Engineer: How does a small helical binder cover a surface where greasy side chains sit among arginines and glutamates, without burying a charge that has no partner? The target is an antitoxin Xre/MbcA/ParS-like toxin-binding domain-containing protein from Xanthomonadales.

The target sequence, possibly a single domain, is: MLADLARQARAARGELQAAQETFARRALALYETLRIVDDSLVQLATHVLGNSVIASAWFSSRNHHLNQRSPLEVLMVGDREAVVNELMRLEHGVY

The starting minibinder, 64 residues long, is: SKELMIAFLKVAIRELEEIIKEDKEILEAMKKHNSPYAEDLEEQIKQFEEVVELLKKVLREAES

Folding the sequences together gives this model.
Amino acid sequence: MLADLARQARAARGELQAAQETFARRALALYETLRIVDDSLVQLATHVLGNSVIASAWFSSRNHHLNQRSPLEVLMVGDREAVVNELMRLEHGVY
Amino acid sequence: SKELMIAFLKVAIRELEEIIKEDKEILEAMKKHNSPYAEDLEEQIKQFEEVVELLKKVLREAES
């Protein structure tokens, strides 16, 4: 009983970690491609959020201030300004 | 440019589809193990599937 529960807990943590690693790797790859298309936006996001790993995950994650859309979605439907405005809010809101 | 945006859309769709594929494999393992995270991962997969569909529509408009 205890050995089985411990094994299940380790498997669950490992599976969650694998999903997190898949997301992080793919988000970063996409972010590096975005750098080619829109270097100034990538530079801003990396600056505001601290590093490219954090910024790339932010870009691909649902955002409450963007009506549960990711910055990727918002950018692709043409609203670059909303993405920039959210980054500026994060930067100034910290101060 | 339009050409660079089209290329980016194609890469974005591909990367998101790979996330979905890999997450579905992980979800199968989670279900087999009765993981408490399975439902959250399933919802994330559905959300990424919706994003892929949106990007495909944007791509079609850009290429028309």

Analyst: The binder lays two helices against a mostly helical site. Every verdict on binding here comes from a computed assessment of the interface, and the structures too are predicted rather than measured.

Engineer: Call the best design so far the baseline. What does A29K+A62K do to it?

Analyst: This variant ranks better and becomes the baseline. In the binder's first helix, Lys29 lies against target Glu15, as the alanine does. Position 62, in the second helix, has no lasting contact either way. Lysine might complement the glutamate's charge, but the contacts don't explain the gain, and neither change can take the credit alone.

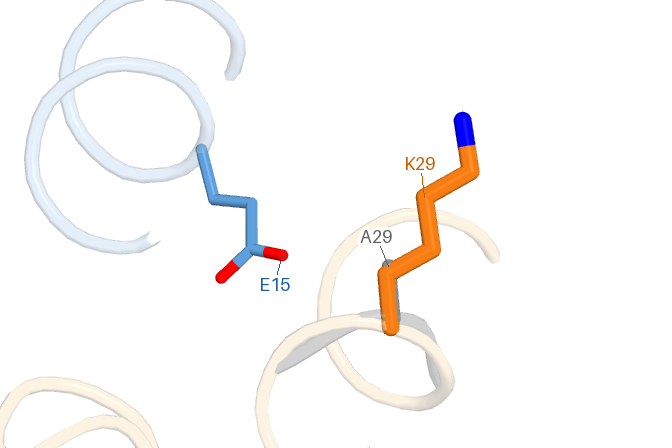
A29K beside target Glu15, with the old side chain gray, the new one orange and the target blue. Dashes in these pictures mark polar contacts in a single prediction; the discussion ignores those that don't recur across predictions.

Engineer: What about Q47W, in the second helix?

Analyst: Computed binding goes up, and the change is kept. Glutamine meets only target Arg62, whereas tryptophan spreads over the loop residues Ser61, Arg62 and Ser70. Its broad ring probably covers this patch better. Elsewhere, binder Phe8 reaches target Phe59 and binder Ile19 reaches target Phe23, though binder Glu50 loses a salt bridge to Arg62.

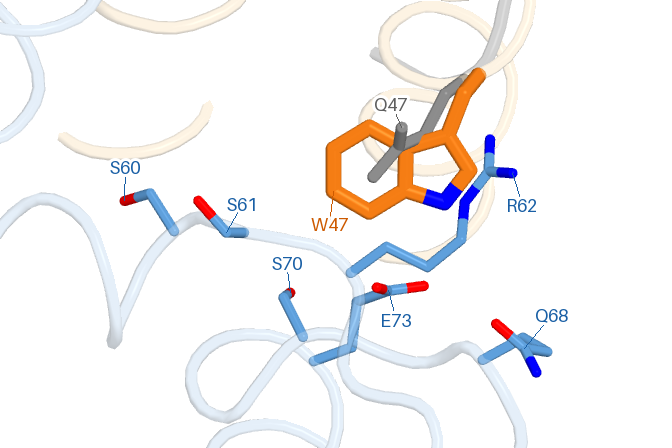
Q47W with target Ser61, Arg62, Ser70 and their neighbors.

Engineer: And H33D?

Analyst: It is predicted to be tolerated, with no gain, so the baseline stays. Binder His33 hydrogen-bonds to target Glu15. Aspartate keeps touching that glutamate but loses the bond and brings a like charge close. Perhaps water screens the repulsion at this end of the site.

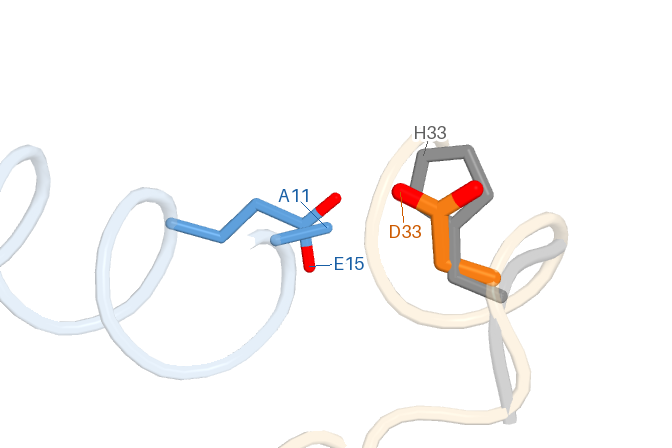
H33D near target Ala11 and Glu15.

Engineer: How does L4R fare, near the start of the first helix?

Analyst: It ranks worse and is dropped. Leucine only grazes target Val37, and arginine just brushes Ile36 and Val37. A charge may be unwelcome beside those nonpolar side chains, but such faint contacts explain little.

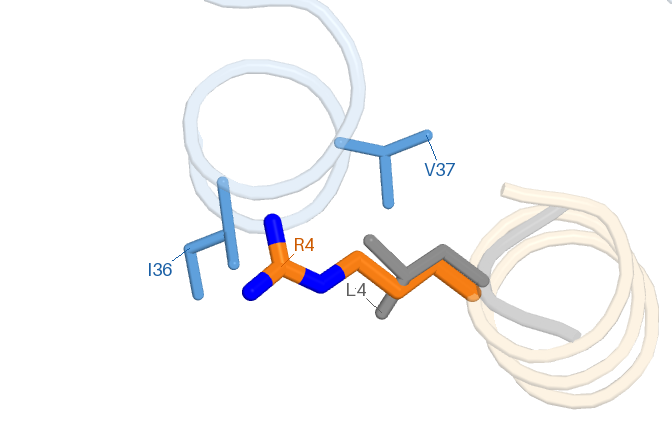
L4R beside target Ile36 and Val37.

Engineer: What happens with Y37Q+L54A?

Analyst: The modelled interaction gets weaker, so neither is kept. At one end of the second helix, Tyr37 covers target Ala12 and Leu16, while glutamine reaches only Leu16. Farther along, Leu54 meets target Glu73 and Val77, while alanine loses Val77. Both changes remove nonpolar contact, a plausible cause, but other contacts shift too, and this variant cannot divide the blame.

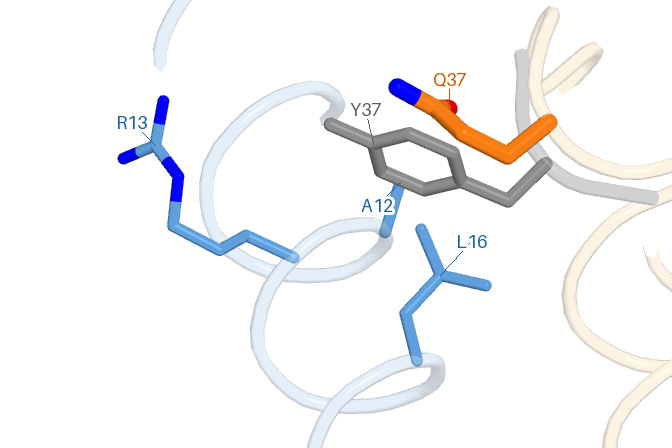
Y37Q with target Ala12, Arg13 and Leu16.

Engineer: What does M30K do?

Analyst: It is predicted to be severely damaging, and methionine stays. Binder Met30 rests against target Glu15, so lysine might look like a natural partner. Yet the variant cannot be placed reliably on the target, leaving no new contacts to read. Possibly this spot, also near target Ala12 and Leu16, is too sheltered for a charge.

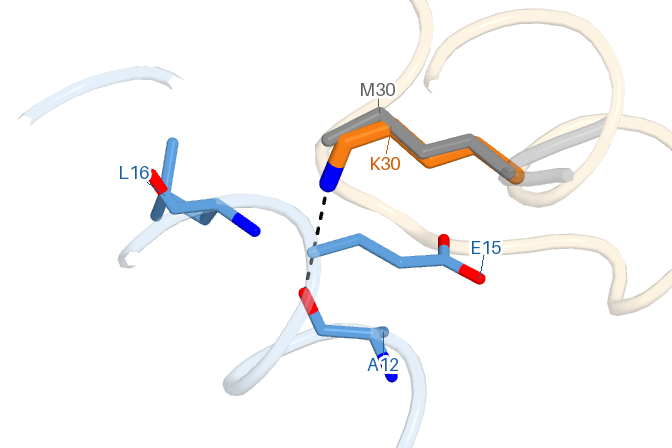
M30K with target Ala12, Glu15 and Leu16.

Engineer: Suppose two positions return to their starting residues, with K29A+W47Q?

Analyst: Computed binding goes down, and the baseline holds. Binder Ala29 sits against target Glu15, which the lysine only skims in the current baseline. Binder Gln47 retains target Arg62 but gives up Ser61 and Ser70. Since Q47W helps on its own, lost loop coverage is the likelier cause.

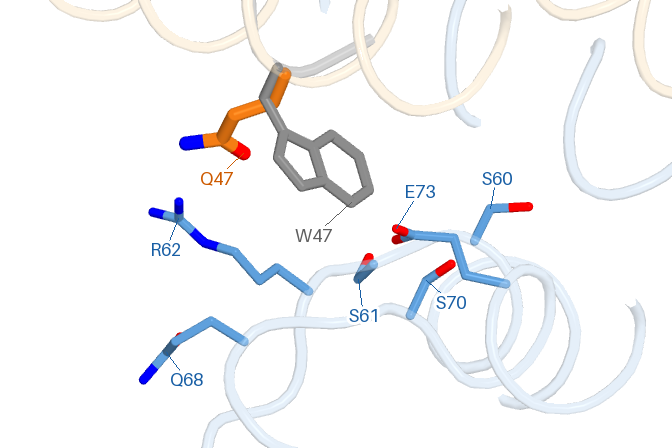
W47Q with target Ser61, Arg62, Ser70 and nearby residues.

Engineer: How about E18M, in the first helix?

Analyst: It ranks about the same and is not adopted. Binder Glu18 both leans on target Arg26 and forms a salt bridge with it. Methionine keeps the contact without the charge. That bridge seems dispensable, perhaps because binder Glu15 and Glu22 also pair with the same arginine.

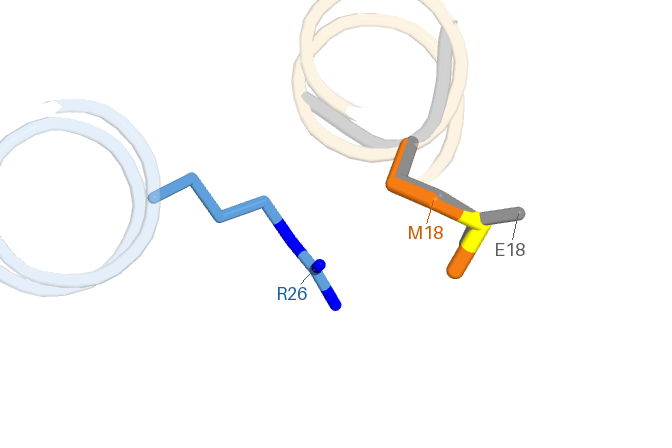
E18M beside target Arg26.

Engineer: And V51E, in the second?

Analyst: Computed binding holds level, so valine stays. Both side chains touch target Glu73. Glutamate brings a like charge near it but adds a hydrogen bond to target Ser70, while binder Trp47 gains one to the backbone of target Gln68. Those gains may offset the repulsion and some lost contact along the first helix.

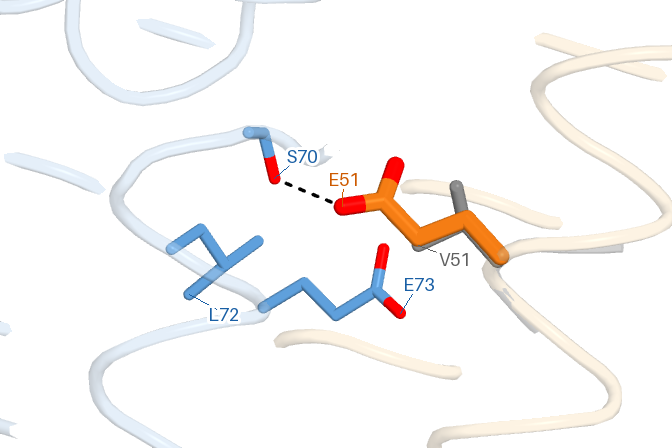
V51E with target Ser70, Leu72 and Glu73.

Engineer: What comes of Y37M?

Analyst: This variant is predicted to bind worse and is set aside. The tyrosine's contacts with target Ala12 and Leu16 vanish, and methionine finds no stable replacement. Being nonpolar is apparently not enough here. A rigid ring may span the patch in a way a flexible chain cannot, which also fits the variant with glutamine.

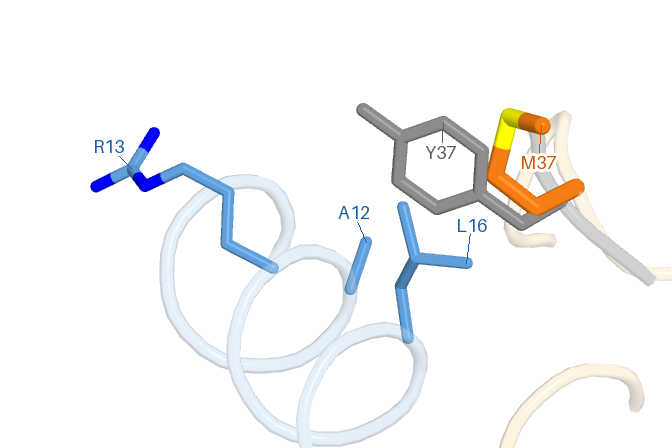
Y37M with target Ala12, Arg13 and Leu16.

Engineer: What about L41W, a turn along that helix?

Analyst: It ranks far worse, and leucine remains. Binder Leu41 makes only glancing contact with target Ala19, and with tryptophan there is no trustworthy model of the complex. The large ring may crowd the interface or disturb the binder's own helices. A light contact need not mean there is room to fill.

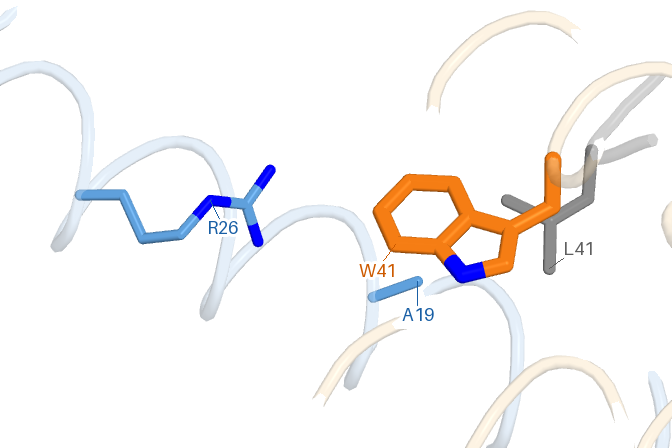
L41W with target Ala19 and Arg26.

Engineer: How does V11F compare?

Analyst: It is predicted to be tolerated, and the baseline is unchanged. Valine touches target Thr33, and phenylalanine extends to Ala29 and Leu30 as well. Meanwhile binder Phe8 loses target Phe59. There seems to be room for a ring, but the wider contact brings no net benefit.

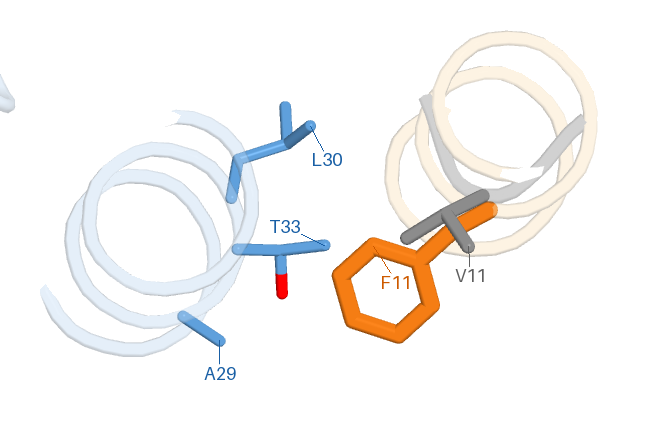
V11F with target Ala29, Leu30 and Thr33.

Engineer: What is the effect of E18P+I26R?

Analyst: Computed binding falls sharply, and both are discarded. In the baseline, binder Glu18 pairs with target Arg26, and binder Ile26 nestles against target Glu15, Ala18 and Ala19. The variant has no dependable bound arrangement. Proline may break the first helix, and arginine may suit the alanine patch poorly. Either could be responsible, though E18M suggests the missing salt bridge alone is not.

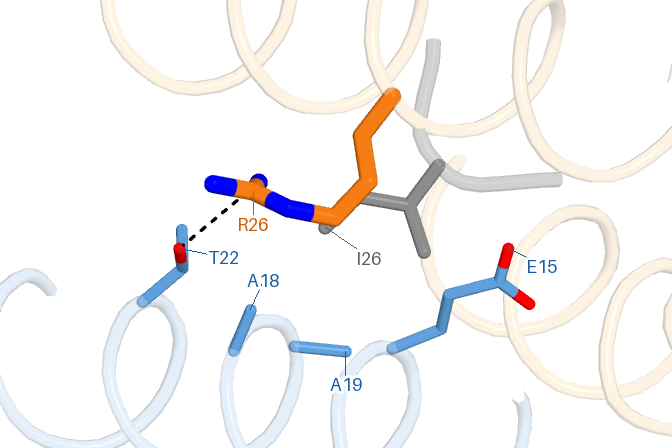
I26R with target Glu15, Ala18, Ala19 and Thr22.

Engineer: And K29A by itself?

Analyst: The ranking is essentially unchanged, so Lys29 is retained. Either residue makes only marginal contact with target Glu15 here. This points to W47Q as the cost in the double reversal, and leaves the gain from A29K+A62K unexplained.

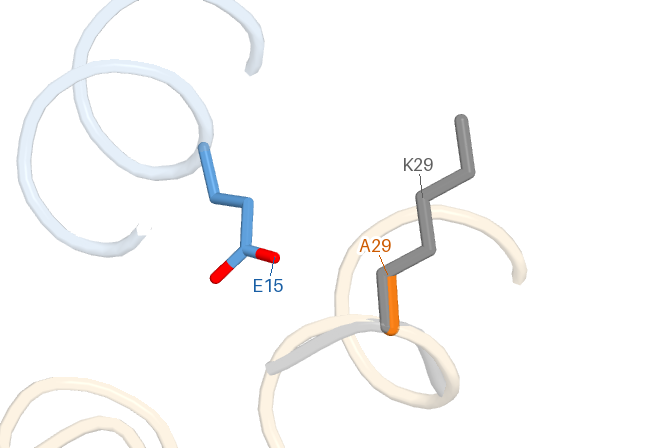
K29A beside target Glu15.

Engineer: What does E22D do?

Analyst: The modelled interaction is about as strong, and glutamate stays. Binder Glu22 hydrogen-bonds to target Thr22 and forms salt bridges with target Arg25 and Arg26. The shorter aspartate still touches Thr22 and pairs with Arg26, so the hydrogen bond and the Arg25 bridge appear to add little.

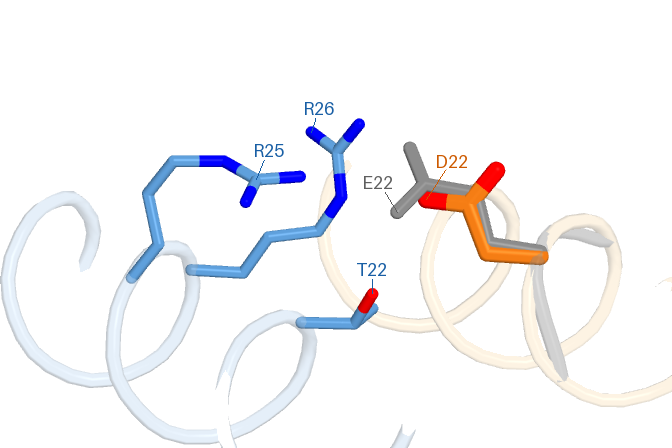
E22D with target Thr22, Arg25 and Arg26.

Engineer: How about E15G in the binder?

Analyst: That is predicted to bind far worse and is rejected. The salt bridge from binder Glu15 to target Arg26 disappears, and glycine scarcely reaches the arginine. Binder Ile19 also shifts from target Phe23 to Thr22. This bridge may matter more than its neighbors, but glycine also destabilizes helices, and the two effects cannot be separated here.

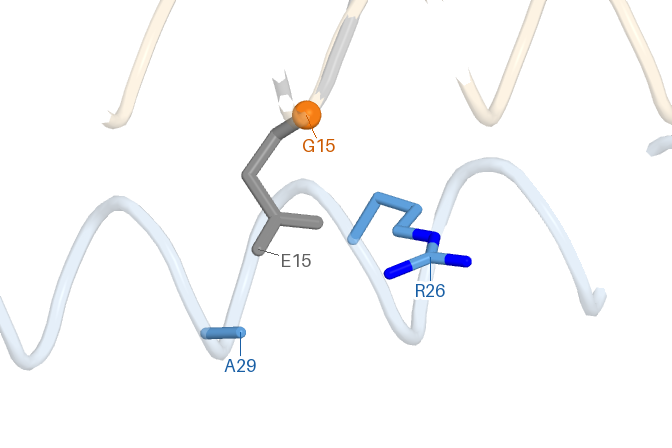
E15G with target Arg26 and Ala29.

Engineer: What happens with F8L?

Analyst: The modelled interaction gets much weaker, so phenylalanine stays. Binder Phe8 occupies a pocket lined by target Leu30, Thr33, Leu34, Val37, Phe59, Leu72 and Met76. Leucine loses Leu30, Phe59 and Leu72, probably leaving the pocket underfilled. The Phe59 contact also disappears in tolerated variants, so its loss alone is unlikely to explain the drop.

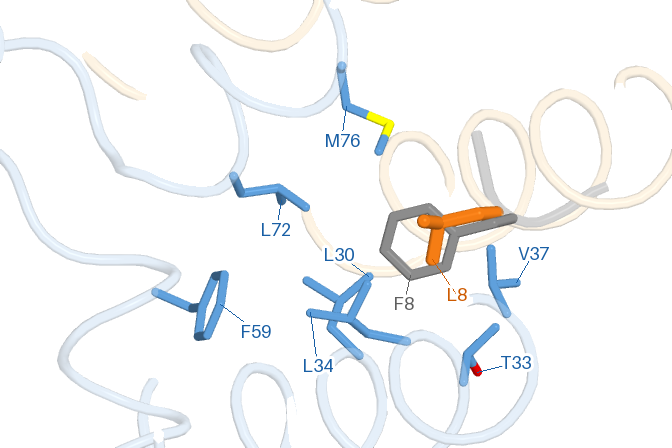
F8L among target Leu30, Thr33, Leu34, Val37, Phe59, Leu72 and Met76.

Engineer: And D23F?

Analyst: It is predicted to be advantageous and joins the baseline. Binder Asp23, in the first helix, hardly reaches target Ala19 and Thr22. Phenylalanine settles against both and against target Phe23, although binder Ile19 loses its own contact with that ring. The likely benefit is that a nonpolar face replaces a charge that is costly to bury beside a largely hydrophobic patch.

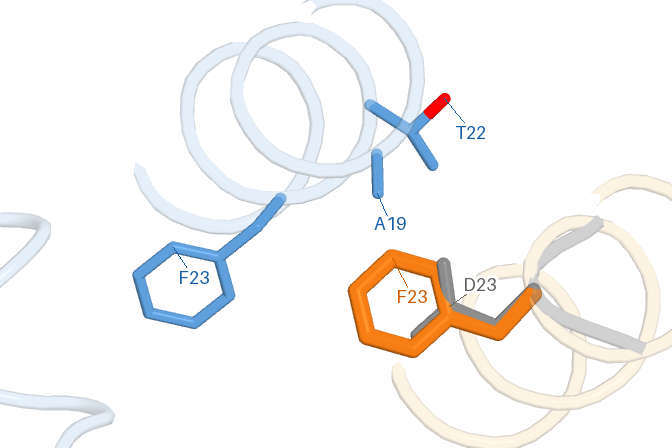
D23F with target Ala19, Thr22 and Phe23.

Engineer: What about reversing a charge with E22R?

Analyst: It ranks about level with the baseline and is not carried forward. Arginine still lies against target Thr22, but loses the hydrogen bond and the bridges to target Arg25 and Arg26. Binder Ile19 regains target Phe23. Together with E22D, this suggests that charge matters little at binder position 22, perhaps because water competes for those interactions.

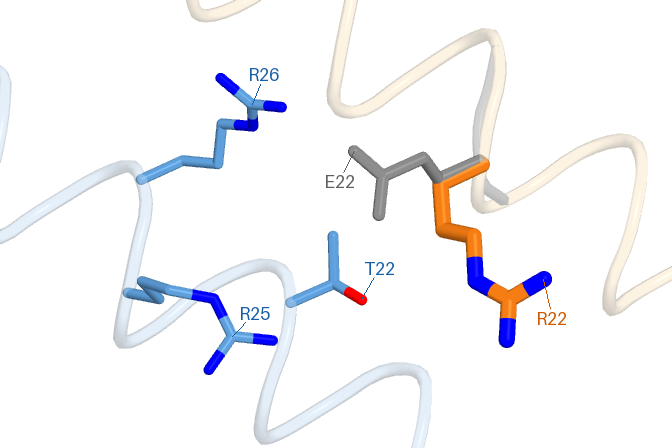
E22R with target Thr22, Arg25 and Arg26.

Engineer: Which design comes out best overall?

Analyst: The one carrying D23F+A29K+Q47W+A62K. It ranks far better than the start, and its interface is predicted with confidence.

Its sequence is: SKELMIAFLKVAIRELEEIIKEFKEILEKMKKHNSPYAEDLEEQIKWFEEVVELLKKVLREKES

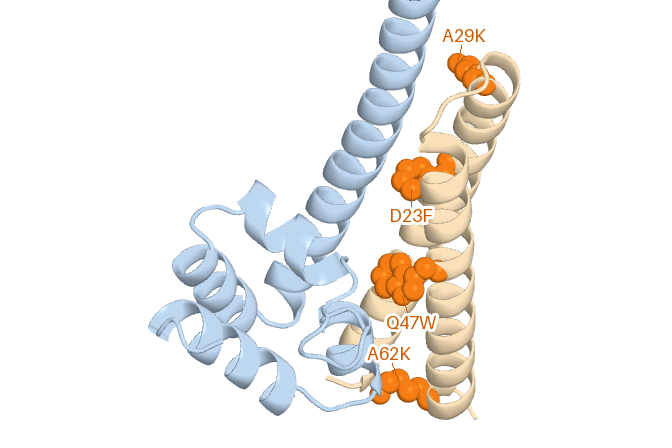
The whole final complex, with the target pale blue, the binder pale orange and the side chains of D23F+A29K+Q47W+A62K as orange spheres.

Engineer: So what does this target want from a binder?

Analyst: The predictions favor aromatic rings at particular spots along the interface. Binder Phe8 fills the hydrophobic pocket, binder Phe23 covers target Ala19, Thr22 and Phe23, binder Tyr37 spans target Ala12 and Leu16, and binder Trp47 lies across the target loop around Arg62.

They also favor keeping binder Glu15 opposite target Arg26, and nonpolar side chains at binder Leu4, Met30 and Leu41. The same may hold for binder Ile26 and Leu54, though those are changed only alongside other positions. Binder positions 11, 18, 22, 29, 33 and 51 each accept at least one substitution, even where it costs a salt bridge or hydrogen bond.

The predictions argue against shrinking the binder's Phe8, replacing the ring at 37 with a flexible chain, forcing tryptophan into 41, or putting positive charge at 4 or 30. Glycine or proline within the first helix is probably best avoided too.